# Mutating a minibinder against a CRP-like cAMP-binding protein

The target was a CRP-like cAMP-binding protein from Sphingobacterium.

Target sequence: MQQNLNYQFLKAVLAKHKTPNDELLTAILDQSRVKSYEAKEILLRAGEIHTKIVLVQEGKAVALEKVDRTKHLDWIWSPTDVIIHASSSLEERGSDVDIVFPIASTTLEIDLIDLFRIREQFTELNYYFNQFLAQKNNKLRKHIRWVKRTDAKERIAQFRDEHKEIYYIITDELKAGYLNMSLRWFQKNK

Starting binder, the first template: MTLTEELRDLFRRVEEGKEEREDLRKTFARLRGNYTKEEFHEAFAELKDEFGGDRIMDILLILF

Backbone model:
């Protein structure tokens, strides 16, 4: 039963882009692990090696970037999102990003070495990998337009509706930073 | 030569950008045929301080 649920989850993630080959799904699932995280548990500390691809099944993950002495909420992953963490920042080596689960979460995880080997048998995997990378860029572009388009009250309300599971758990400072507003302005308009 | 030494050499060649990526990918594929996943993880841990964890992931994505 759990394997069938994980199969359907993986299929749903890939099918967002195109209907996957069942043999590919099986190959990926055979090398994948479901993992449970407690609230506040860390997936990756800044500077640590991380060669896994992580699919969010339940819960939320957040990227916390350290800038000077403070942490900023850099990104949020929701169910069906794919975490591929790399220092794709053009100018910064050794990005100071922690990835944490602010609430209890479950993931489907697969090591990149296993994906390399699966790709040798299933070149279709290249398509999905490229789509995962492109989707992150597209979501970033949409986020930028969203913060430019919305007023503070609307933006906060939409953020709360989209991320209600963590809204009352993460600090106002982190939320204000993610929403591109000062802490004072956020608190005035929340 | 150890896997760590082979990967150090490969990773430096990827960063230098003077070779065709497909040739570097073939070298990495040969290494994957000769070593276990656990041996790769040990080697990555040994290289972490030299390259950085983020950089190792960047290089692996280039080789994918």

All structures and effects described here were computed, not measured by experiment.

## Step 1: H to Y at position 41

Binder H41, in helix 3, hydrogen-bonded to target D111. Applied to this binder, the mutation was predicted to be detrimental to binding. Tyrosine kept a hydrogen bond to D111 and added packing against it, so the contacts did not explain the loss.

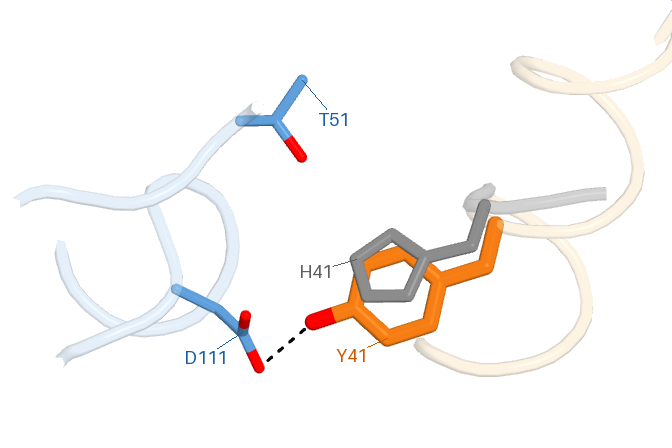
H to Y at position 41 near target T51 and D111, with the old side chain gray, the new one orange and target residues blue. These views use one predicted model apiece and draw its polar contacts as dashes; only those that persist from model to model count as bonds in the text.

## Step 2: F to D at position 40

Binder F40, in helix 3, packed against target I113. The mutation left the predicted hold on the target far looser than the template's. Aspartate formed a salt bridge with target R117, but the I113 packing disappeared, as did binder R32's salt bridge with target E120. The new charge pair probably could not replace a hydrophobic contact.

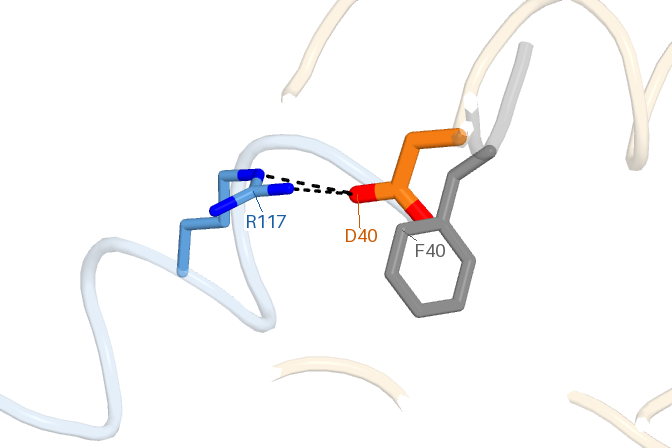
F to D at position 40 beside target R117, with the old binder laid onto the new pose.

## Step 3: Mutations at positions 35, 40, 41 and 58

This step combined Y to M at position 35, F to N at 40, H to F at 41 and D to M at 58. The original residues had contacted target R117, I113, D111 and S87, respectively. The variant was predicted to engage the target far less tightly than the template. No reliable pose emerged, and no single mutation could be blamed, although position 40 had again turned polar.

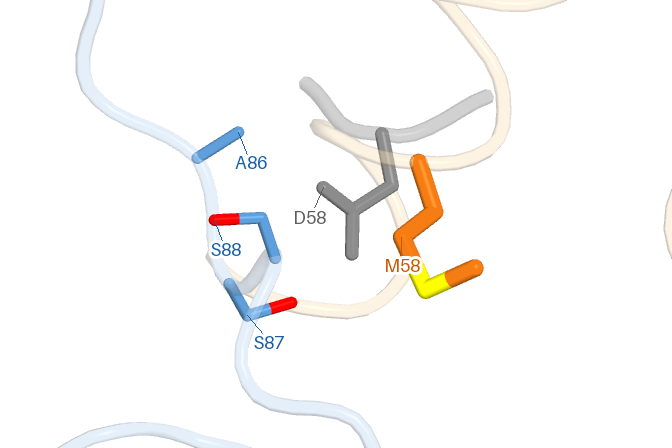
D to M at position 58 near target A86, S87 and S88, with the variant laid onto the template's pose.

## Step 4: D to E at position 54

Binder D54, in helix 4, hydrogen-bonded to target H85. The predicted verdict was improved binding. Glutamate packed against H85 instead, and its extra methylene may have fitted this target loop better while preserving the charge. The variant became the template.

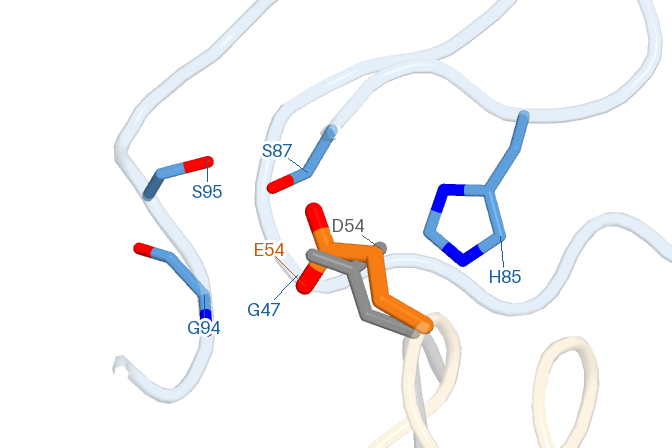
D to E at position 54 among target G47, H85, S87, G94 and S95.

## Step 5: E to V at position 15

Binder E15, in helix 1, had no lasting contact with the target. The mutation was predicted to be roughly neutral for binding. Valine only grazed target L90, probably too lightly to matter, and the template was retained.

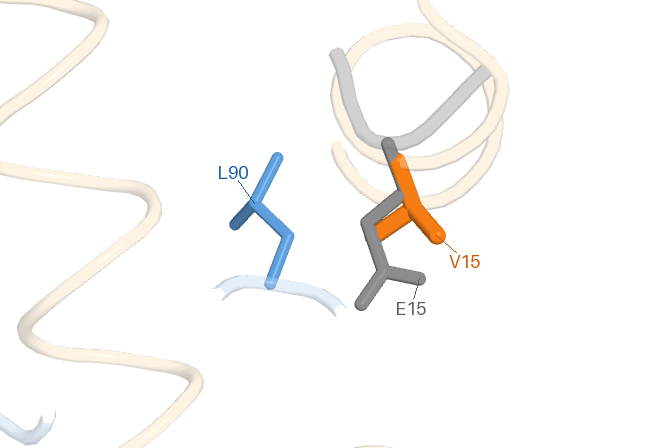
E to V at position 15 near target L90.

## Step 6: F to Y at position 28

Binder F28, in helix 2, rested against target F116. The mutation left the modelled grip far looser. The variant could not be placed reliably on the target, so the cause was uncertain. The added hydroxyl may have lacked room or a polar partner in these greasy surroundings.

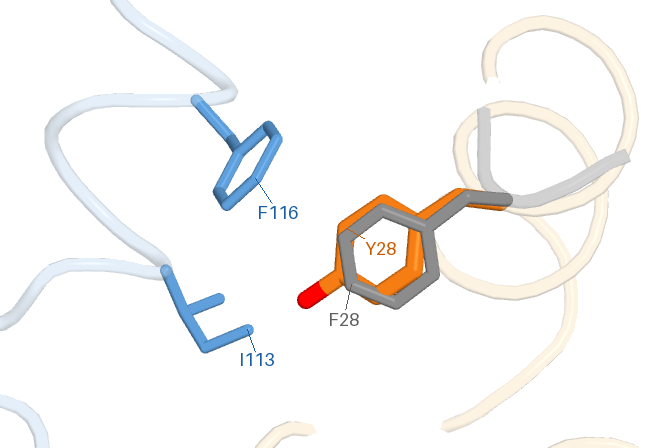
F to Y at position 28 near target I113 and F116, with the variant laid onto the template's pose.

## Step 7: L to M at position 63

Binder L63, in helix 4, also packed against target F116. The binder bearing methionine was predicted to engage the target about as tightly as the template. The F116 contact persisted, suggesting that either nonpolar side chain could serve. The template kept leucine.

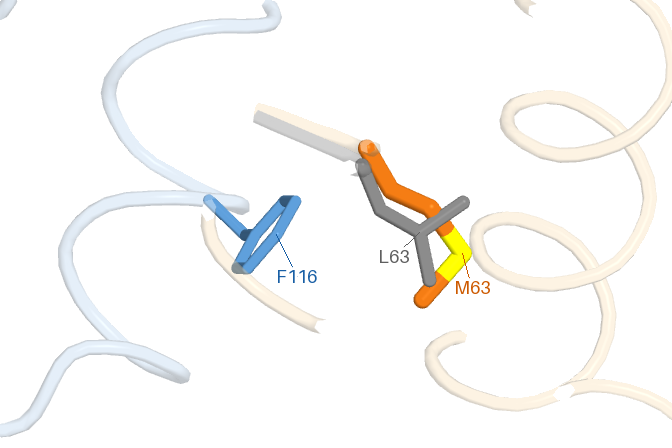
L to M at position 63 beside target F116.

## Step 8: Mutations at positions 15, 33, 55 and 58

The mutations were E to V at position 15, G to R at 33, R to G at 55 and D to S at 58. Binder E15 and G33 had no steady target contacts. In helix 4, R55 hydrogen-bonded to the backbone of target L90 and lay near the like-charged target R93, while D58 packed against L90. The computed verdict was improved binding, and all four mutations entered the template.

Binder S58 hydrogen-bonded to target S87 and its backbone. V15 just brushed L90, and R33 and G55 made no lasting contacts. Serine's bonds and reduced repulsion from R93 were plausible contributors, but neither was tested separately.

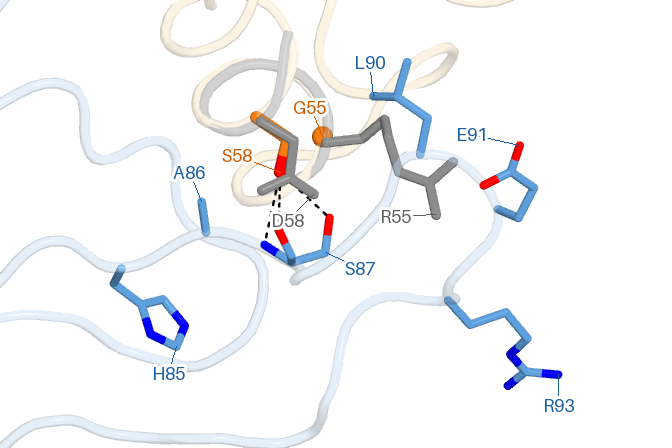
D to S at position 58 and R to G at position 55, near target H85, S87, L90 and R93.

## Step 9: Mutations at positions 40, 44, 53 and 64

This step made F to Y at position 40, F to V at 44, G to A at 53 and F to M at 64. Binder F40 packed against target I113, and F44 against target I49, T51 and I113. G53 skimmed target G47 to I49, while the terminal F64 nestled among target L112, L115, F116, R119, L125 and F129.

Together, the mutations were predicted to be highly detrimental to binding. No dependable pose was found. Altering three interface phenylalanines may have disrupted the hydrophobic fit, but individual effects could not be separated.

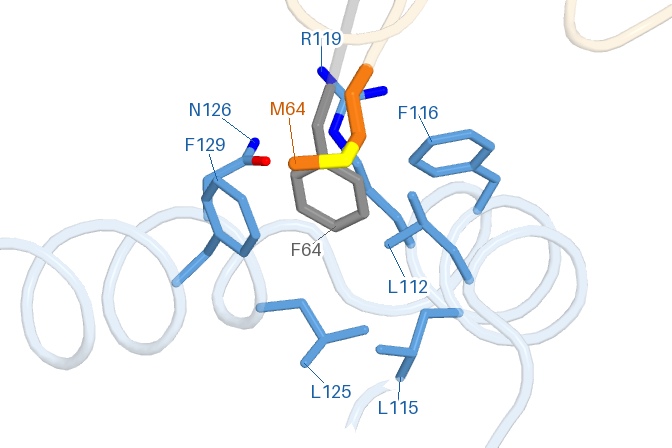
F to M at position 64 among target L112, L115, F116, R119, L125 and F129.

## Step 10: R to L at position 32

Binder R32, in helix 2, packed against target F116, formed a salt bridge with target E120 and made a backbone hydrogen bond to target R117. The mutation left the predicted hold tighter. Leucine gave up the salt bridge, kept the other contacts and added packing on target I113. Binder E54 also gained hydrogen bonds to the backbone of target G47 and S87. Covering more of the I113 and F116 patch probably outweighed the lost charge pair, and L32 joined the template.

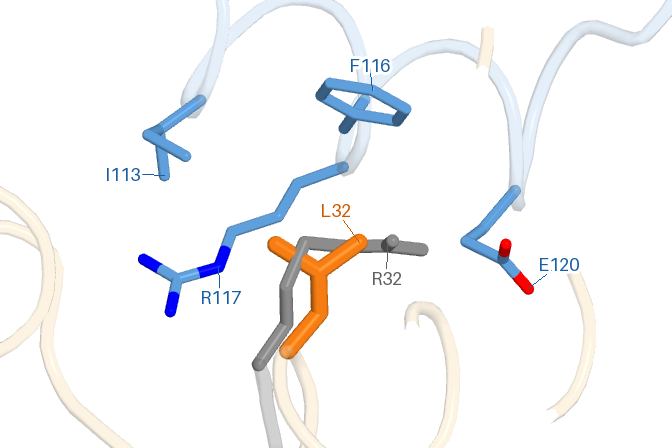
R to L at position 32 near target I113, F116, R117 and E120.

## Step 11: Mutations at positions 33, 44, 49 and 59

The mutations were R to H at position 33, F to L at 44, D to T at 49 and I to P at 59. Binder R33 and I59 lightly touched target E120 and L90, respectively. F44 covered target I49, T51 and I113, and D49 made a backbone hydrogen bond to target R93.

The variant was predicted to engage the target less tightly than the template. L44 only grazed T51, and the other new residues had no steady contacts. Lost aromatic packing or a proline disturbing helix 4 could each have contributed.

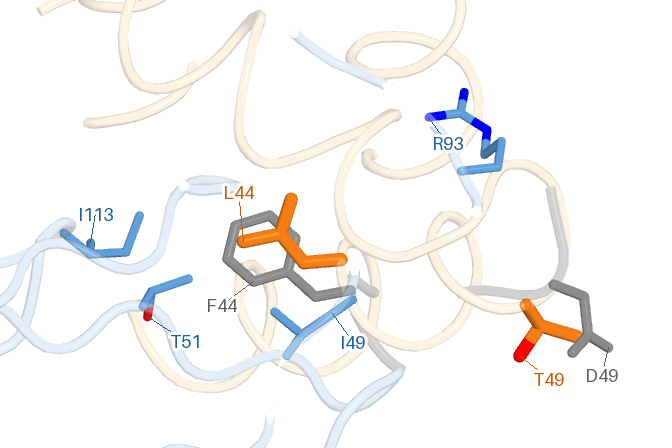
F to L at position 44 and D to T at position 49, near target I49, T51, R93 and I113.

## Step 12: L to R at position 63

Binder L63 still lay against target F116. The predicted verdict on arginine was reduced binding. It packed against target L90 instead, and binder F44 lost contact with target T51. Since methionine had been tolerated, the position seemed to need a nonpolar side chain that stayed on F116.

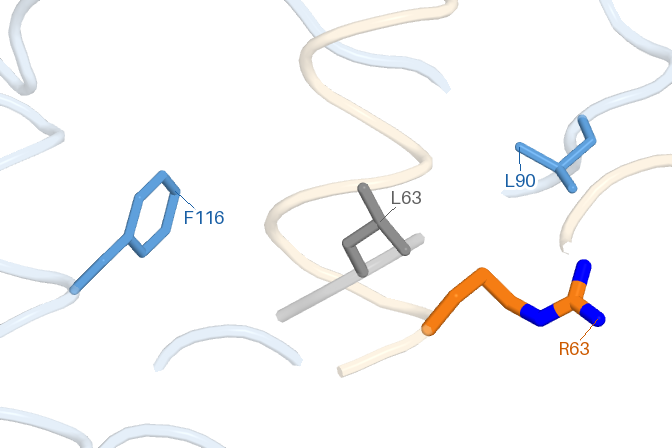
L to R at position 63 with target L90 and F116.

## Step 13: E to V at position 50

Binder E50, in helix 3, made only glancing contact with target R93. The mutation was predicted to be about neutral for binding. V50 made a backbone hydrogen bond to R93, but the side chain apparently mattered little here. The template was unchanged.

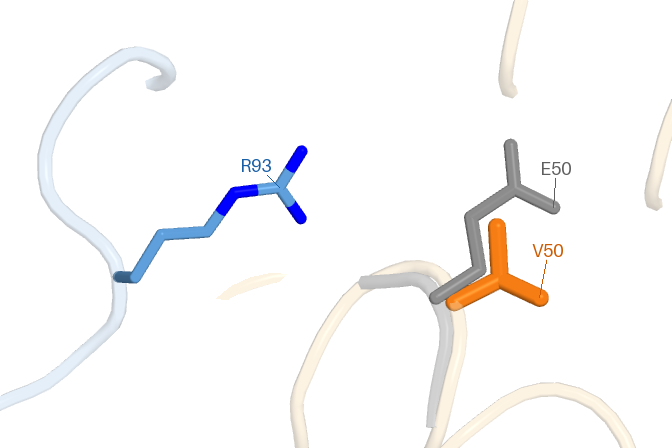
E to V at position 50 near target R93.

## Step 14: F to D at position 64

Binder F64 occupied the largely hydrophobic pocket of target L112, L115, F116, R119, L125 and F129. The mutation left the computed hold far looser. Aspartate formed a salt bridge with R119 and still touched F116 and F129, but lost all three leucines. A small, charged side chain was probably a poor filling for this pocket.

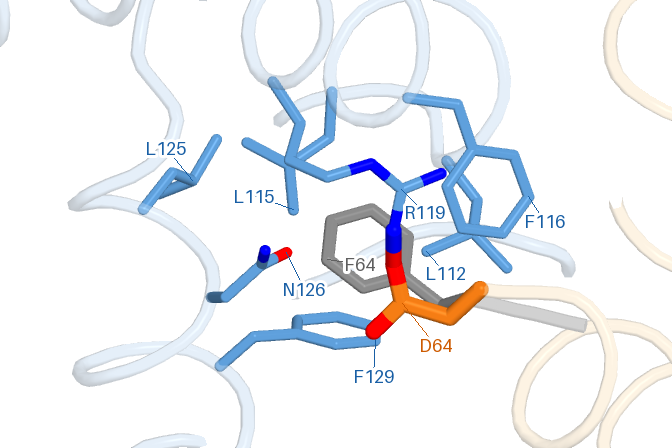
F to D at position 64 among target L112, L115, F116, R119, L125 and F129.

## Step 15: Mutations at positions 48, 50, 61 and 64

This step combined K to A at position 48, E to D at 50, L to K at 61 and F to M at 64. Binder K48 packed against target I49, E50 brushed target R93, L61 contacted target I84, F129 and L133, and F64 filled its pocket.

The variant was predicted to bind less tightly than the template. A48 scarcely reached I49, and D50 had no lasting contact. K61 lost target I84, and M64 lost target L112 and L125. Thinner hydrophobic packing was a likely cause, though no one mutation was isolated.

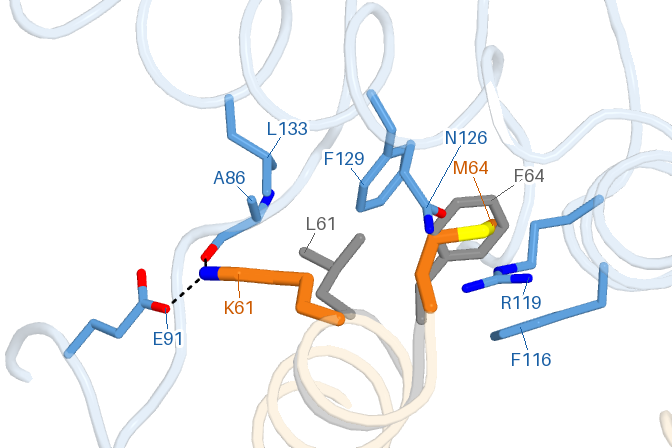
F to M at position 64 and L to K at position 61, near target F116, R119, F129 and L133.

## The best design and what the target wants

The best design came from step 10 and was predicted to bind far better than the start, with a confidently modelled interface. It carried E to V at position 15, R to L at 32, G to R at 33, D to E at 54, R to G at 55 and D to S at 58.

Final sequence: MTLTEELRDLFRRVVEGKEEREDLRKTFARLLRNYTKEEFHEAFAELKDEFGGEGIMSILLILF

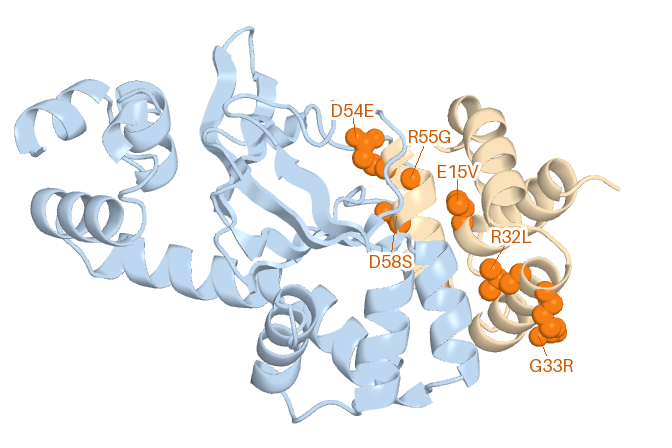
The final complex, with the target pale blue, the binder pale orange and side chains that differ from the start as orange spheres.

The predictions favored nonpolar coverage of target I113 and F116, using phenylalanine at binder positions 28 and 40, leucine at 32, and leucine or methionine at 63. They also favored F64 in the pocket between target L112 and F129. With evidence only from combined mutations, they supported keeping F44 over target I49 and T51, and L61 against target I84 and F129.

At the polar edges, the predictions favored binder H41 beside target D111, E54 along the target loop from H85 to S87 and, less certainly, S58 on that loop. Binder positions 15 and 50 appeared tolerant. The changes to avoid were tyrosine at 28 or 41 and charged residues at 40, 63 or 64, even where they offered a new salt bridge.